# Reshaping a minibinder against an Oceanospirillaceae esterase

The target was an esterase from Oceanospirillaceae, possibly a single domain of the full protein. Its binding site was built largely from loops and mixed aromatic side chains with charges of both signs.

Target sequence: MLNILYLHGFASYYKPHSDKVQALTQLGNVIGLDLDYSQGSETVIRNVLAFAAHHRIDLVVGCSLGGWLAAQVAHKLNIPFVSLNPSLYPNQTLHRYLGDGVTFDGKPFHMSEAVVRSYSDMFLTGKGLVLLQKDDEILDAELSHRMLSSHFEVHLFEGGSHRFDGLNKYLYLIDRFIHNE

Starting binder, 63 residues in three helices: MMTEEDKRVVEEAREFVERYRETGDEEFAEGLRELLERFLEQNNSDDHRKAKKQLYIAMEELI

Predicted complex (target, then binder):
């Protein structure tokens, strides 16, 4: 039985009943934790590694900033990852959240410039599968395809969105990736 | 500082997210996407920074 760690994105939390987590339960046991990206990349990565130390993790999966984090964490754990519409350059894209803000559920946060700068570019090493939807309205899927294709197995699909629609339809690729050593 | 128009757009975005949370219907996620795209096309200045941040936060909730 695969143990899958799912990493959510910015200003969110782990939602075990979400469409993506529910889709992944067809492949294995799915766990996750709540993350606060305003604490900076070192703290966030440390918290995930500490959580992972108490669980046997076979695969890390994430979307958007969680897809970035999946690559970083999987590298340190020496296990494979799957990223859905990942953020490649969070030190650039997180600038939109500088200052004080409130999550959709009312939780206040503060993003400092130092915290934004703490987020390196996505690691380009290790065993990864990247799934991209061309109509991603936030991130440039074609740029991501160009930048990541020499490092990982990358698929760029027509249509879709930033949230990554319909993960159920792509589970066969994840299954193949896991078993195709 | 948000204008009254910006406040209305942010409230519309909240409604899309709430309807999506209640139903799971993809039309509400698409509605928010279209709202964001229209707003960015019409209001791409610093005067609308707070509203832009709130729209991006709404998008993050759908992920």
């Amino acid at each position: 039985m695969l143990n899958i760690l799912y990493l959510h994105g910015f200003a969110s939390y782990y939602k075990p009943h979400s469409d993506k987590v529910q889709a992944l339960t067809q492949l294995g046991n799915v766990i996750g934790l709540d993350l606060d990206y305003s604490q900076g990349s070192e703290t966030v990565i440390r918290n995930v590694l500490a959580f992972a130390a108490h669980h046997r993790i076979d695969l890390v999966v994430g979307c958007s900033l969680g897809g970035w984090l999946a690559a970083q964490v999987a590298h340190k754990l020496n296990i494979p990852f799957v990223s859905l519409n990942p953020s490649l350059y969070p030190n650039q894209t997180l600038h939109r959240y500088l200052g004080d803000g409130v999550t959709f559920d009312g939780k206040p946060f503060h993003m400092s410039e130092a915290v934004v700068r703490s987020y390196s570019d996505m690691f380009l090493t290790g065993k990864g599968l990247v799934l991209l939807q061309k109509d991603d309205e936030i991130l440039d899927a074609e740029l991501s395809h160009r930048m990541l294709s020499s490092h990982f197995e990358v698929h760029l699909f027509e249509g879709g969105s930033h949230r990554f629609d319909g993960l159920n339809k792509y589970l066969y690729l994840i299954d193949r990736f896991i078993h195709n050593e | 500082m948000m204008t009254e128009e910006d406040k209305r757009v942010v409230e519309e975005a909240r409604e899309f997210v709430e309807r999506y949370r209640e139903t799971g219907d993809e039309e509400f996620a698409e509605g928010l996407r279209e709202l964001l795209e229209r707003f960015l096309e019409q209001n791409n200045s610093d005067d609308h920074r707070k509203a832009k941040k709130q729209l991006y936060i709404a998008m993050e909730e759908l992920i």

Binder helix 1 lay against target Phe104, helix 2 faced target Glu137 and Arg163, and helix 3 ran past target Tyr97 toward Lys15. All structures, and every judgment of stronger or weaker binding, were computed rather than measured. Each round applied swaps to the parent sequence, the best design so far.

## Round 1: leucine 40 to arginine

This helix 2 swap was flagged as a predicted affinity gain. Leu40 had made no lasting contact, whereas Arg40 hydrogen-bonded to the backbone of target Glu137. A longer side chain with hydrogen-bond donors apparently reached a partner unavailable to leucine. The swap was kept.

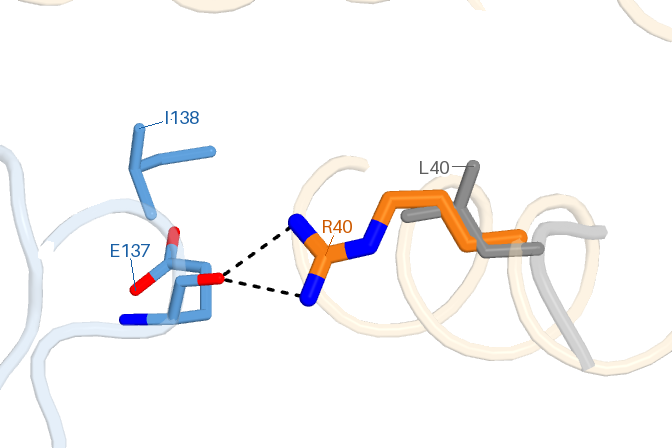
Leucine 40 to arginine near target Glu137 and Ile138, with the old side chain gray, the new one orange and target residues blue. Throughout, dashed lines are the polar contacts of just the one model drawn; only those that persist from model to model count as bonds in the text.

## Round 2: arginine 21 to leucine, glutamate 61 to tyrosine

For this pair, modelling indicated improved binding. On helix 3, Tyr61 gave up glutamate's salt bridge to target Lys15 but preserved hydrogen bonds to target Tyr13 and Lys15. Its packing spread from target Phe104 to Tyr13, Lys15 and Asp105, while Leu21 on helix 1 lost arginine's contact with Phe104. The broad ring plausibly repaid these losses, although neither swap was tested alone. Both were carried forward.

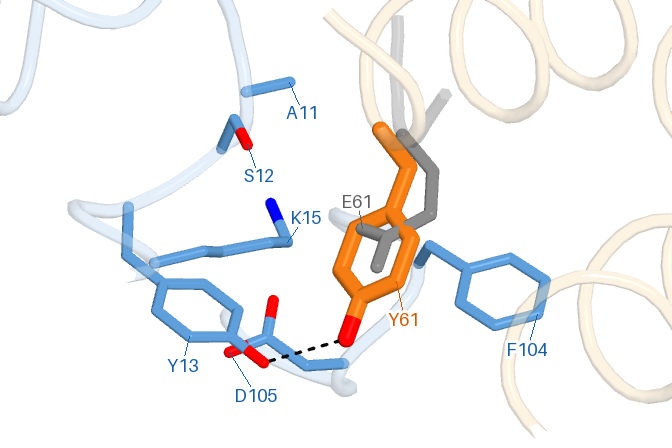
Glutamate 61 to tyrosine among target Tyr13, Lys15, Phe104 and Asp105.

## Round 3: leucine 62 to tyrosine

This variant was predicted to bind far worse. At the end of helix 3, Leu62 had hydrogen-bonded through its backbone to target Arg163; Tyr62 merely rested against that residue. Binder Arg33 also lost its bond to the backbone of target Asp135. Small gains appeared elsewhere, but the bulkier ring may have displaced the helix end. Leucine stayed.

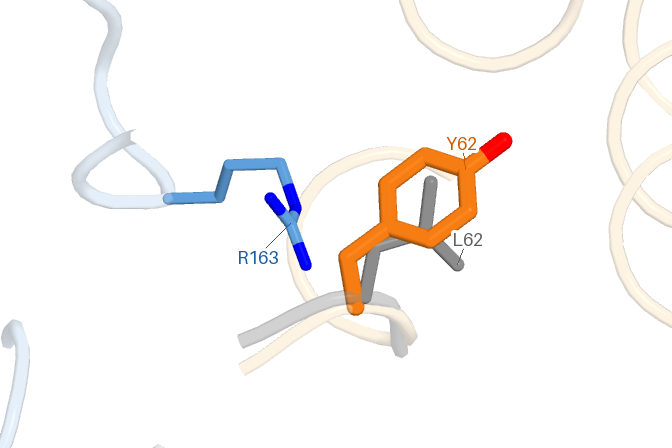
Leucine 62 to tyrosine beside target Arg163.

## Round 4: alanine 29 to aspartate, arginine 33 to asparagine

This helix 2 mutant was expected to bind far less avidly than the parent sequence. Asp29 formed a salt bridge with target Arg163 but sat near the like charge of target Asp165. Asn33 lost arginine's salt bridge to target Glu137 and its bonds to the backbones of Asp135 and Gly160. Lost reach and added repulsion could both have contributed. The pair was discarded.

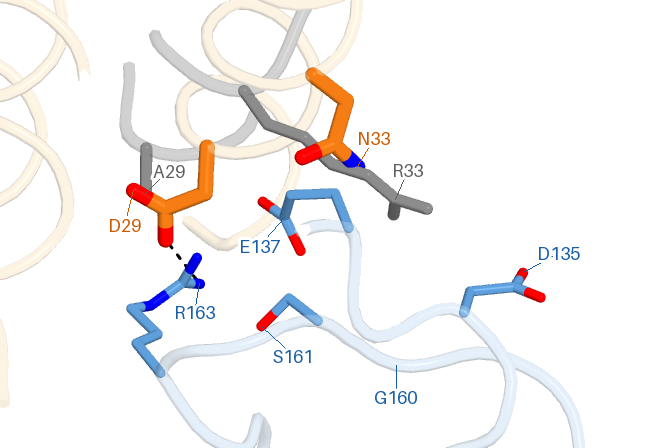
Alanine 29 to aspartate and arginine 33 to asparagine near target Asp135, Glu137 and Arg163.

## Round 5: arginine 14 to lysine, arginine 33 to glutamate, tyrosine 61 to arginine

The computed effect of these swaps was lower affinity. On helix 1, Lys14 let go of target Phe104. Glu33 paired with target Arg163 but brought negative charge near Glu137 and Asp165. Arg61 lost tyrosine's hydrogen bond to target Tyr13 and most of its packing. Any of these could have mattered, and none was kept.

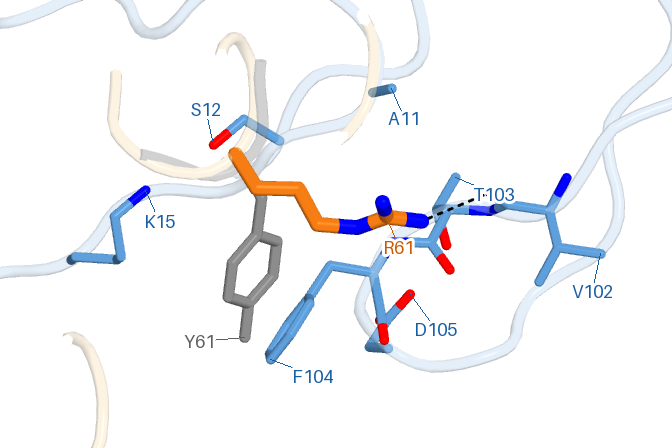
Tyrosine 61 to arginine near target Lys15, Phe104 and Asp105.

## Round 6: glutamate 26 to aspartate, leucine 36 to phenylalanine, isoleucine 63 to leucine

Adding these swaps left predicted binding about the same. On helix 2, Asp26 preserved the salt bridge to target Arg163, and Phe36 touched target Glu137 as well as Ile138. The terminal Leu63 still lay against target Cys63, His162 and Arg163. Each swap conserved acidic or hydrophobic character, and added packing may have offset hydrogen bonds lost by binder Glu60 and Leu62. The parent sequence stood.

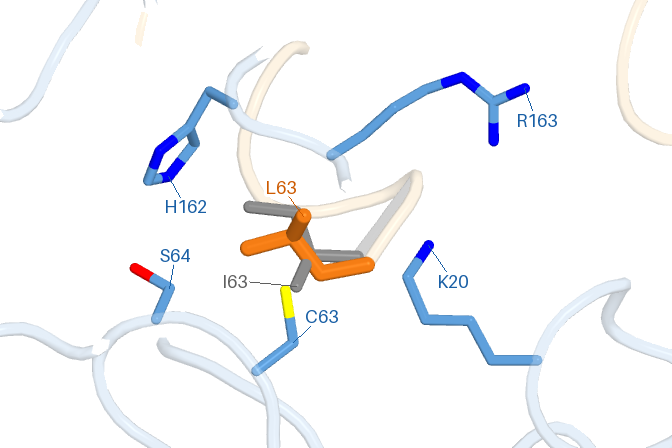
Isoleucine 63 to leucine beside target Cys63, His162 and Arg163.

## Round 7: glutamate 60 to glutamine

This helix 3 swap was flagged as a predicted affinity loss. Gln60 still touched target Phe10 but lacked glutamate's hydrogen bond to target Tyr97. Since the two side chains are nearly alike in shape, the result suggested a preference for the carboxylate. Glutamate stayed.

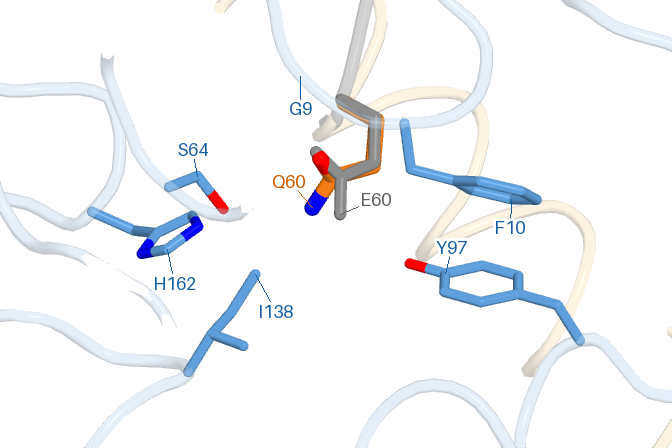
Glutamate 60 to glutamine near target Phe10, Ser64 and Tyr97.

## Round 8: glutamate 60 to phenylalanine

For phenylalanine here, modelling indicated impaired binding. The ring packed against target Phe10 and Tyr97 but could not reproduce the hydrogen bond, and binder Ile57 lost contact with Tyr97. Aromatic packing seemed a poor substitute for the acidic group, and the swap was dropped.

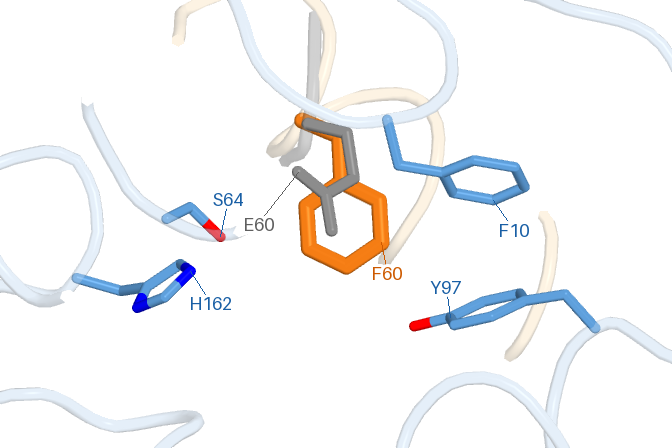
Glutamate 60 to phenylalanine near target Phe10, Tyr97 and His162.

## Round 9: alanine 29 to aspartate, isoleucine 63 to proline

This variant was predicted to bind worse. Pro63 left isoleucine's place against target Cys63, Ser64 and His162 and lay against target Lys15 and Ser18. Asp29 again approached target Asp165, now without a salt bridge, and binder Glu26 lost its own bridge to target Arg163. Repulsion or the redirected terminus might have been responsible. Neither swap was kept.

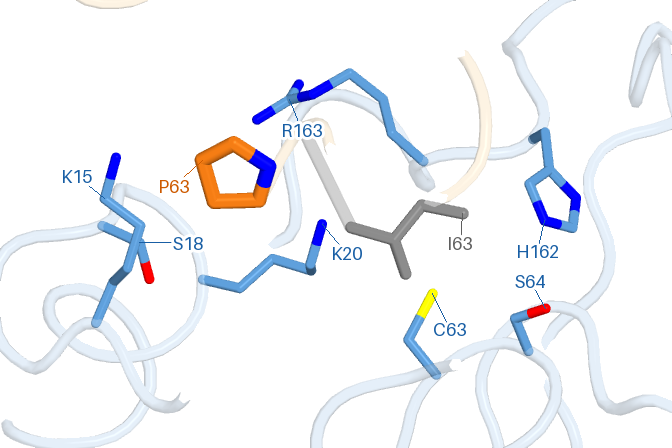
Isoleucine 63 to proline with target Lys15, Ser18, Cys63 and His162.

## Round 10: glutamate 60 to isoleucine

The Ile60 mutant was expected to bind far less avidly than the parent sequence. It touched target Phe10 and Tyr97 without glutamate's hydrogen bond. Losing the carboxylate again appeared costly, but the contacts did not explain why the penalty was so large. The swap was rejected.

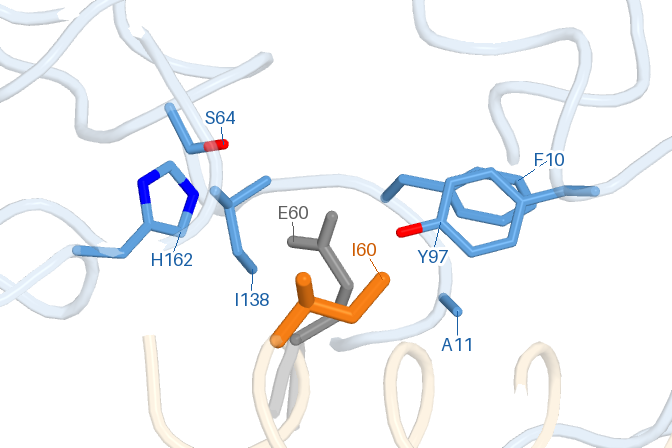
Glutamate 60 to isoleucine near target Phe10, Tyr97 and Ile138.

## Round 11: glutamate 26 to serine, isoleucine 57 to threonine, glutamate 60 to leucine

Together these swaps sharply lowered computed affinity. Ser26 lost the salt bridge to target Arg163. On helix 3, the smaller Thr57 touched target Phe104 but released Tyr97 and Phe109, while Leu60 replaced the hydrogen bond to target Tyr97 with packing. The result fitted the pattern at position 60 without isolating it. All three were discarded.

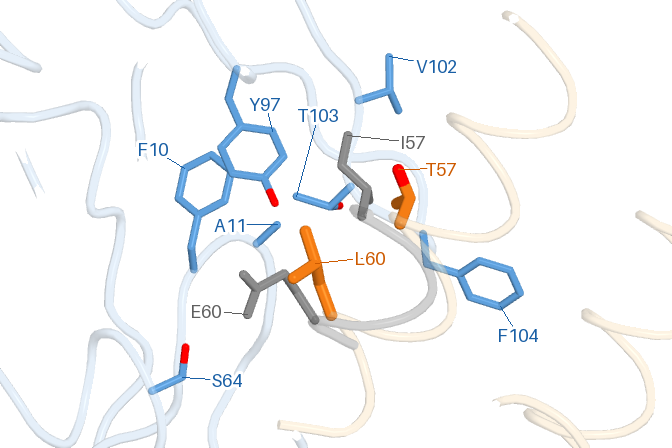
Isoleucine 57 to threonine and glutamate 60 to leucine near target Phe10, Tyr97 and Phe104.

## Round 12: arginine 49 to glutamine, lysine 53 to isoleucine, methionine 59 to isoleucine

Adding these helix 3 swaps made predicted binding tighter. Met59 had only grazed target Glu137, whereas Ile59 packed against Glu137, Ile138 and His162. Ile53 kept lysine's contact with target Tyr97 and added Arg96. Positions 49 and 53 lost their hydrogen bonds to the target backbone, as did binder Arg33, which also lost its salt bridge. Hydrophobic packing plausibly outweighed these polar links, though no single swap could be credited. All three entered the parent sequence, in which Glu60 no longer showed its bond to target Tyr97.

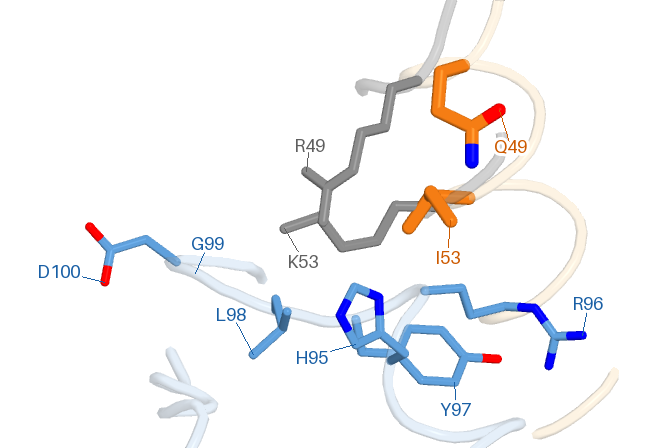
Arginine 49 to glutamine and lysine 53 to isoleucine beside target Arg96, Tyr97 and Leu98.

## Round 13: arginine 33 to glutamate, glutamate 60 to phenylalanine, leucine 62 to isoleucine

This combination was flagged as a large predicted affinity loss. In the parent sequence, Arg33 had touched target Glu137 and Ser161, Glu60 target Phe10, and Leu62 target Arg163. The variant could not be placed reliably on the target, so no new contacts could explain the result. It was set aside.

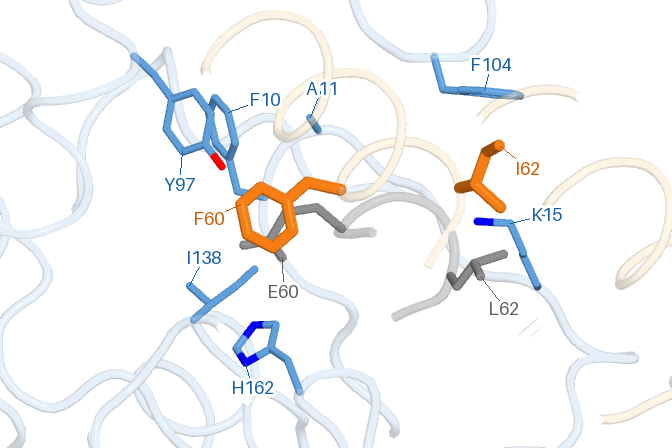
Glutamate 60 to phenylalanine and leucine 62 to isoleucine, laid onto the parent sequence's pose near target Phe10, Tyr97 and His162.

## Round 14: arginine 33 to isoleucine

For this swap, modelling indicated impaired binding. Ile33 still touched target Glu137 but no longer reached Ser161, and binder Ile59 lost contact with Glu137. Even without a salt bridge, a long, positive side chain seemed to suit this acidic patch. Arginine stayed.

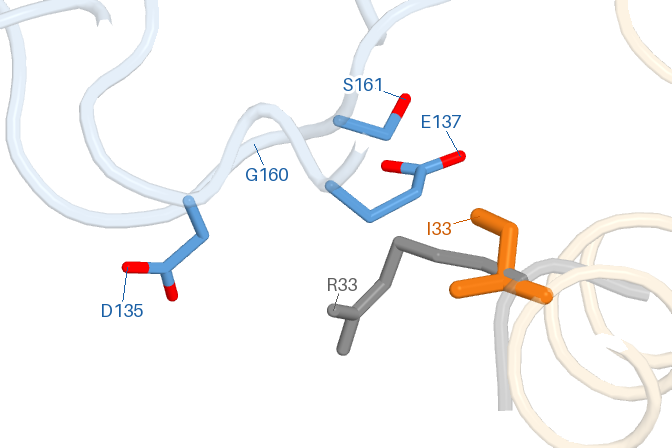
Arginine 33 to isoleucine near target Asp135, Glu137 and Ser161.

## Round 15: valine 17 to threonine, glutamate 18 to alanine

This helix 1 variant was predicted to bind far worse. Thr17 touched target Phe104 as valine had, and neither residue at position 18 made a lasting contact. A hydroxyl against the ring may have been unfavorable, but the contacts left the large loss unexplained. Neither swap was kept.

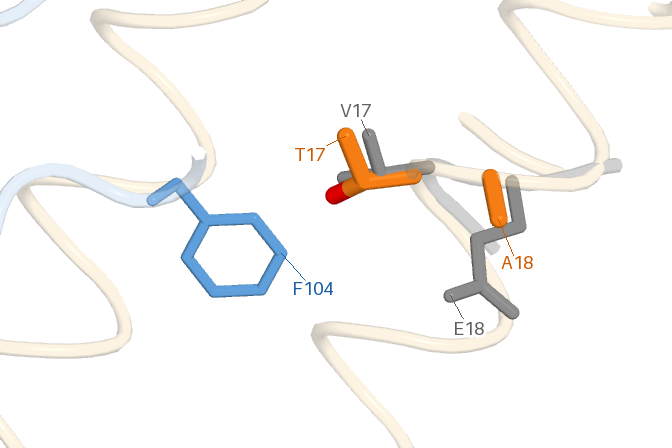
Valine 17 to threonine and glutamate 18 to alanine near target Phe104.

## Round 16: leucine 36 to isoleucine, glutamate 60 to lysine, leucine 62 to methionine

Adding these swaps made predicted binding far weaker. Leu36 had only brushed target Glu137 and Ile138, while Glu60 and Leu62 had rested on target Phe10 and Arg163, respectively. No dependable bound arrangement emerged for the variant. Charge reversal at position 60 was a plausible but unproven cause, and the parent sequence stood.

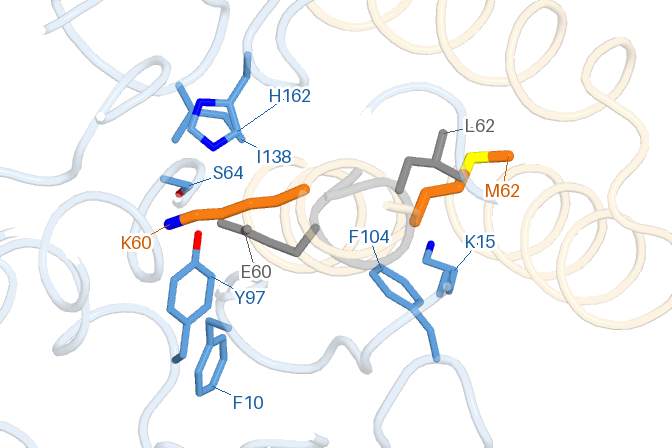
Glutamate 60 to lysine and leucine 62 to methionine with target Phe10, Lys15 and Tyr97.

## The resulting design and the target's preferences

The best design came from round 12 and was predicted to bind far better than the start, with a confidently modelled interface. It carried Leu21, Arg40, Gln49, Ile53, Ile59 and Tyr61.

Final sequence: MMTEEDKRVVEEAREFVERYLETGDEEFAEGLRELLERFREQNNSDDHQKAKIQLYIAIEYLI

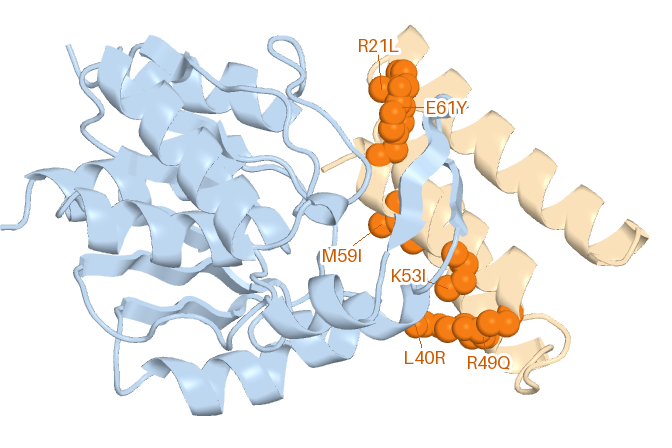
The final complex, with the target pale blue, the binder pale orange and side chains that differ from the start as orange spheres.

The predictions favored a largely hydrophobic and aromatic face on helix 3: Ile53, Tyr56 and Ile57 around target Tyr97, Ile59 against target Ile138 and His162, and Tyr61 spanning target Tyr13 and Phe104. Within that face they favored glutamate at position 60 over every replacement tried. On helix 2, they preferred arginines at 33 and 40, reaching toward target Glu137. On helix 1, Arg14 and Val17 covered target Phe104, and at the terminus Leu62 and an aliphatic residue at 63 suited the surface around target Arg163.

The predictions disfavored removing the carboxylate at 60, shortening Arg33 and placing tyrosine at 62. Aspartate at 29, proline at 63, arginine at 61 and threonine at 17 or 57 also looked best avoided, although each was tested only alongside other swaps.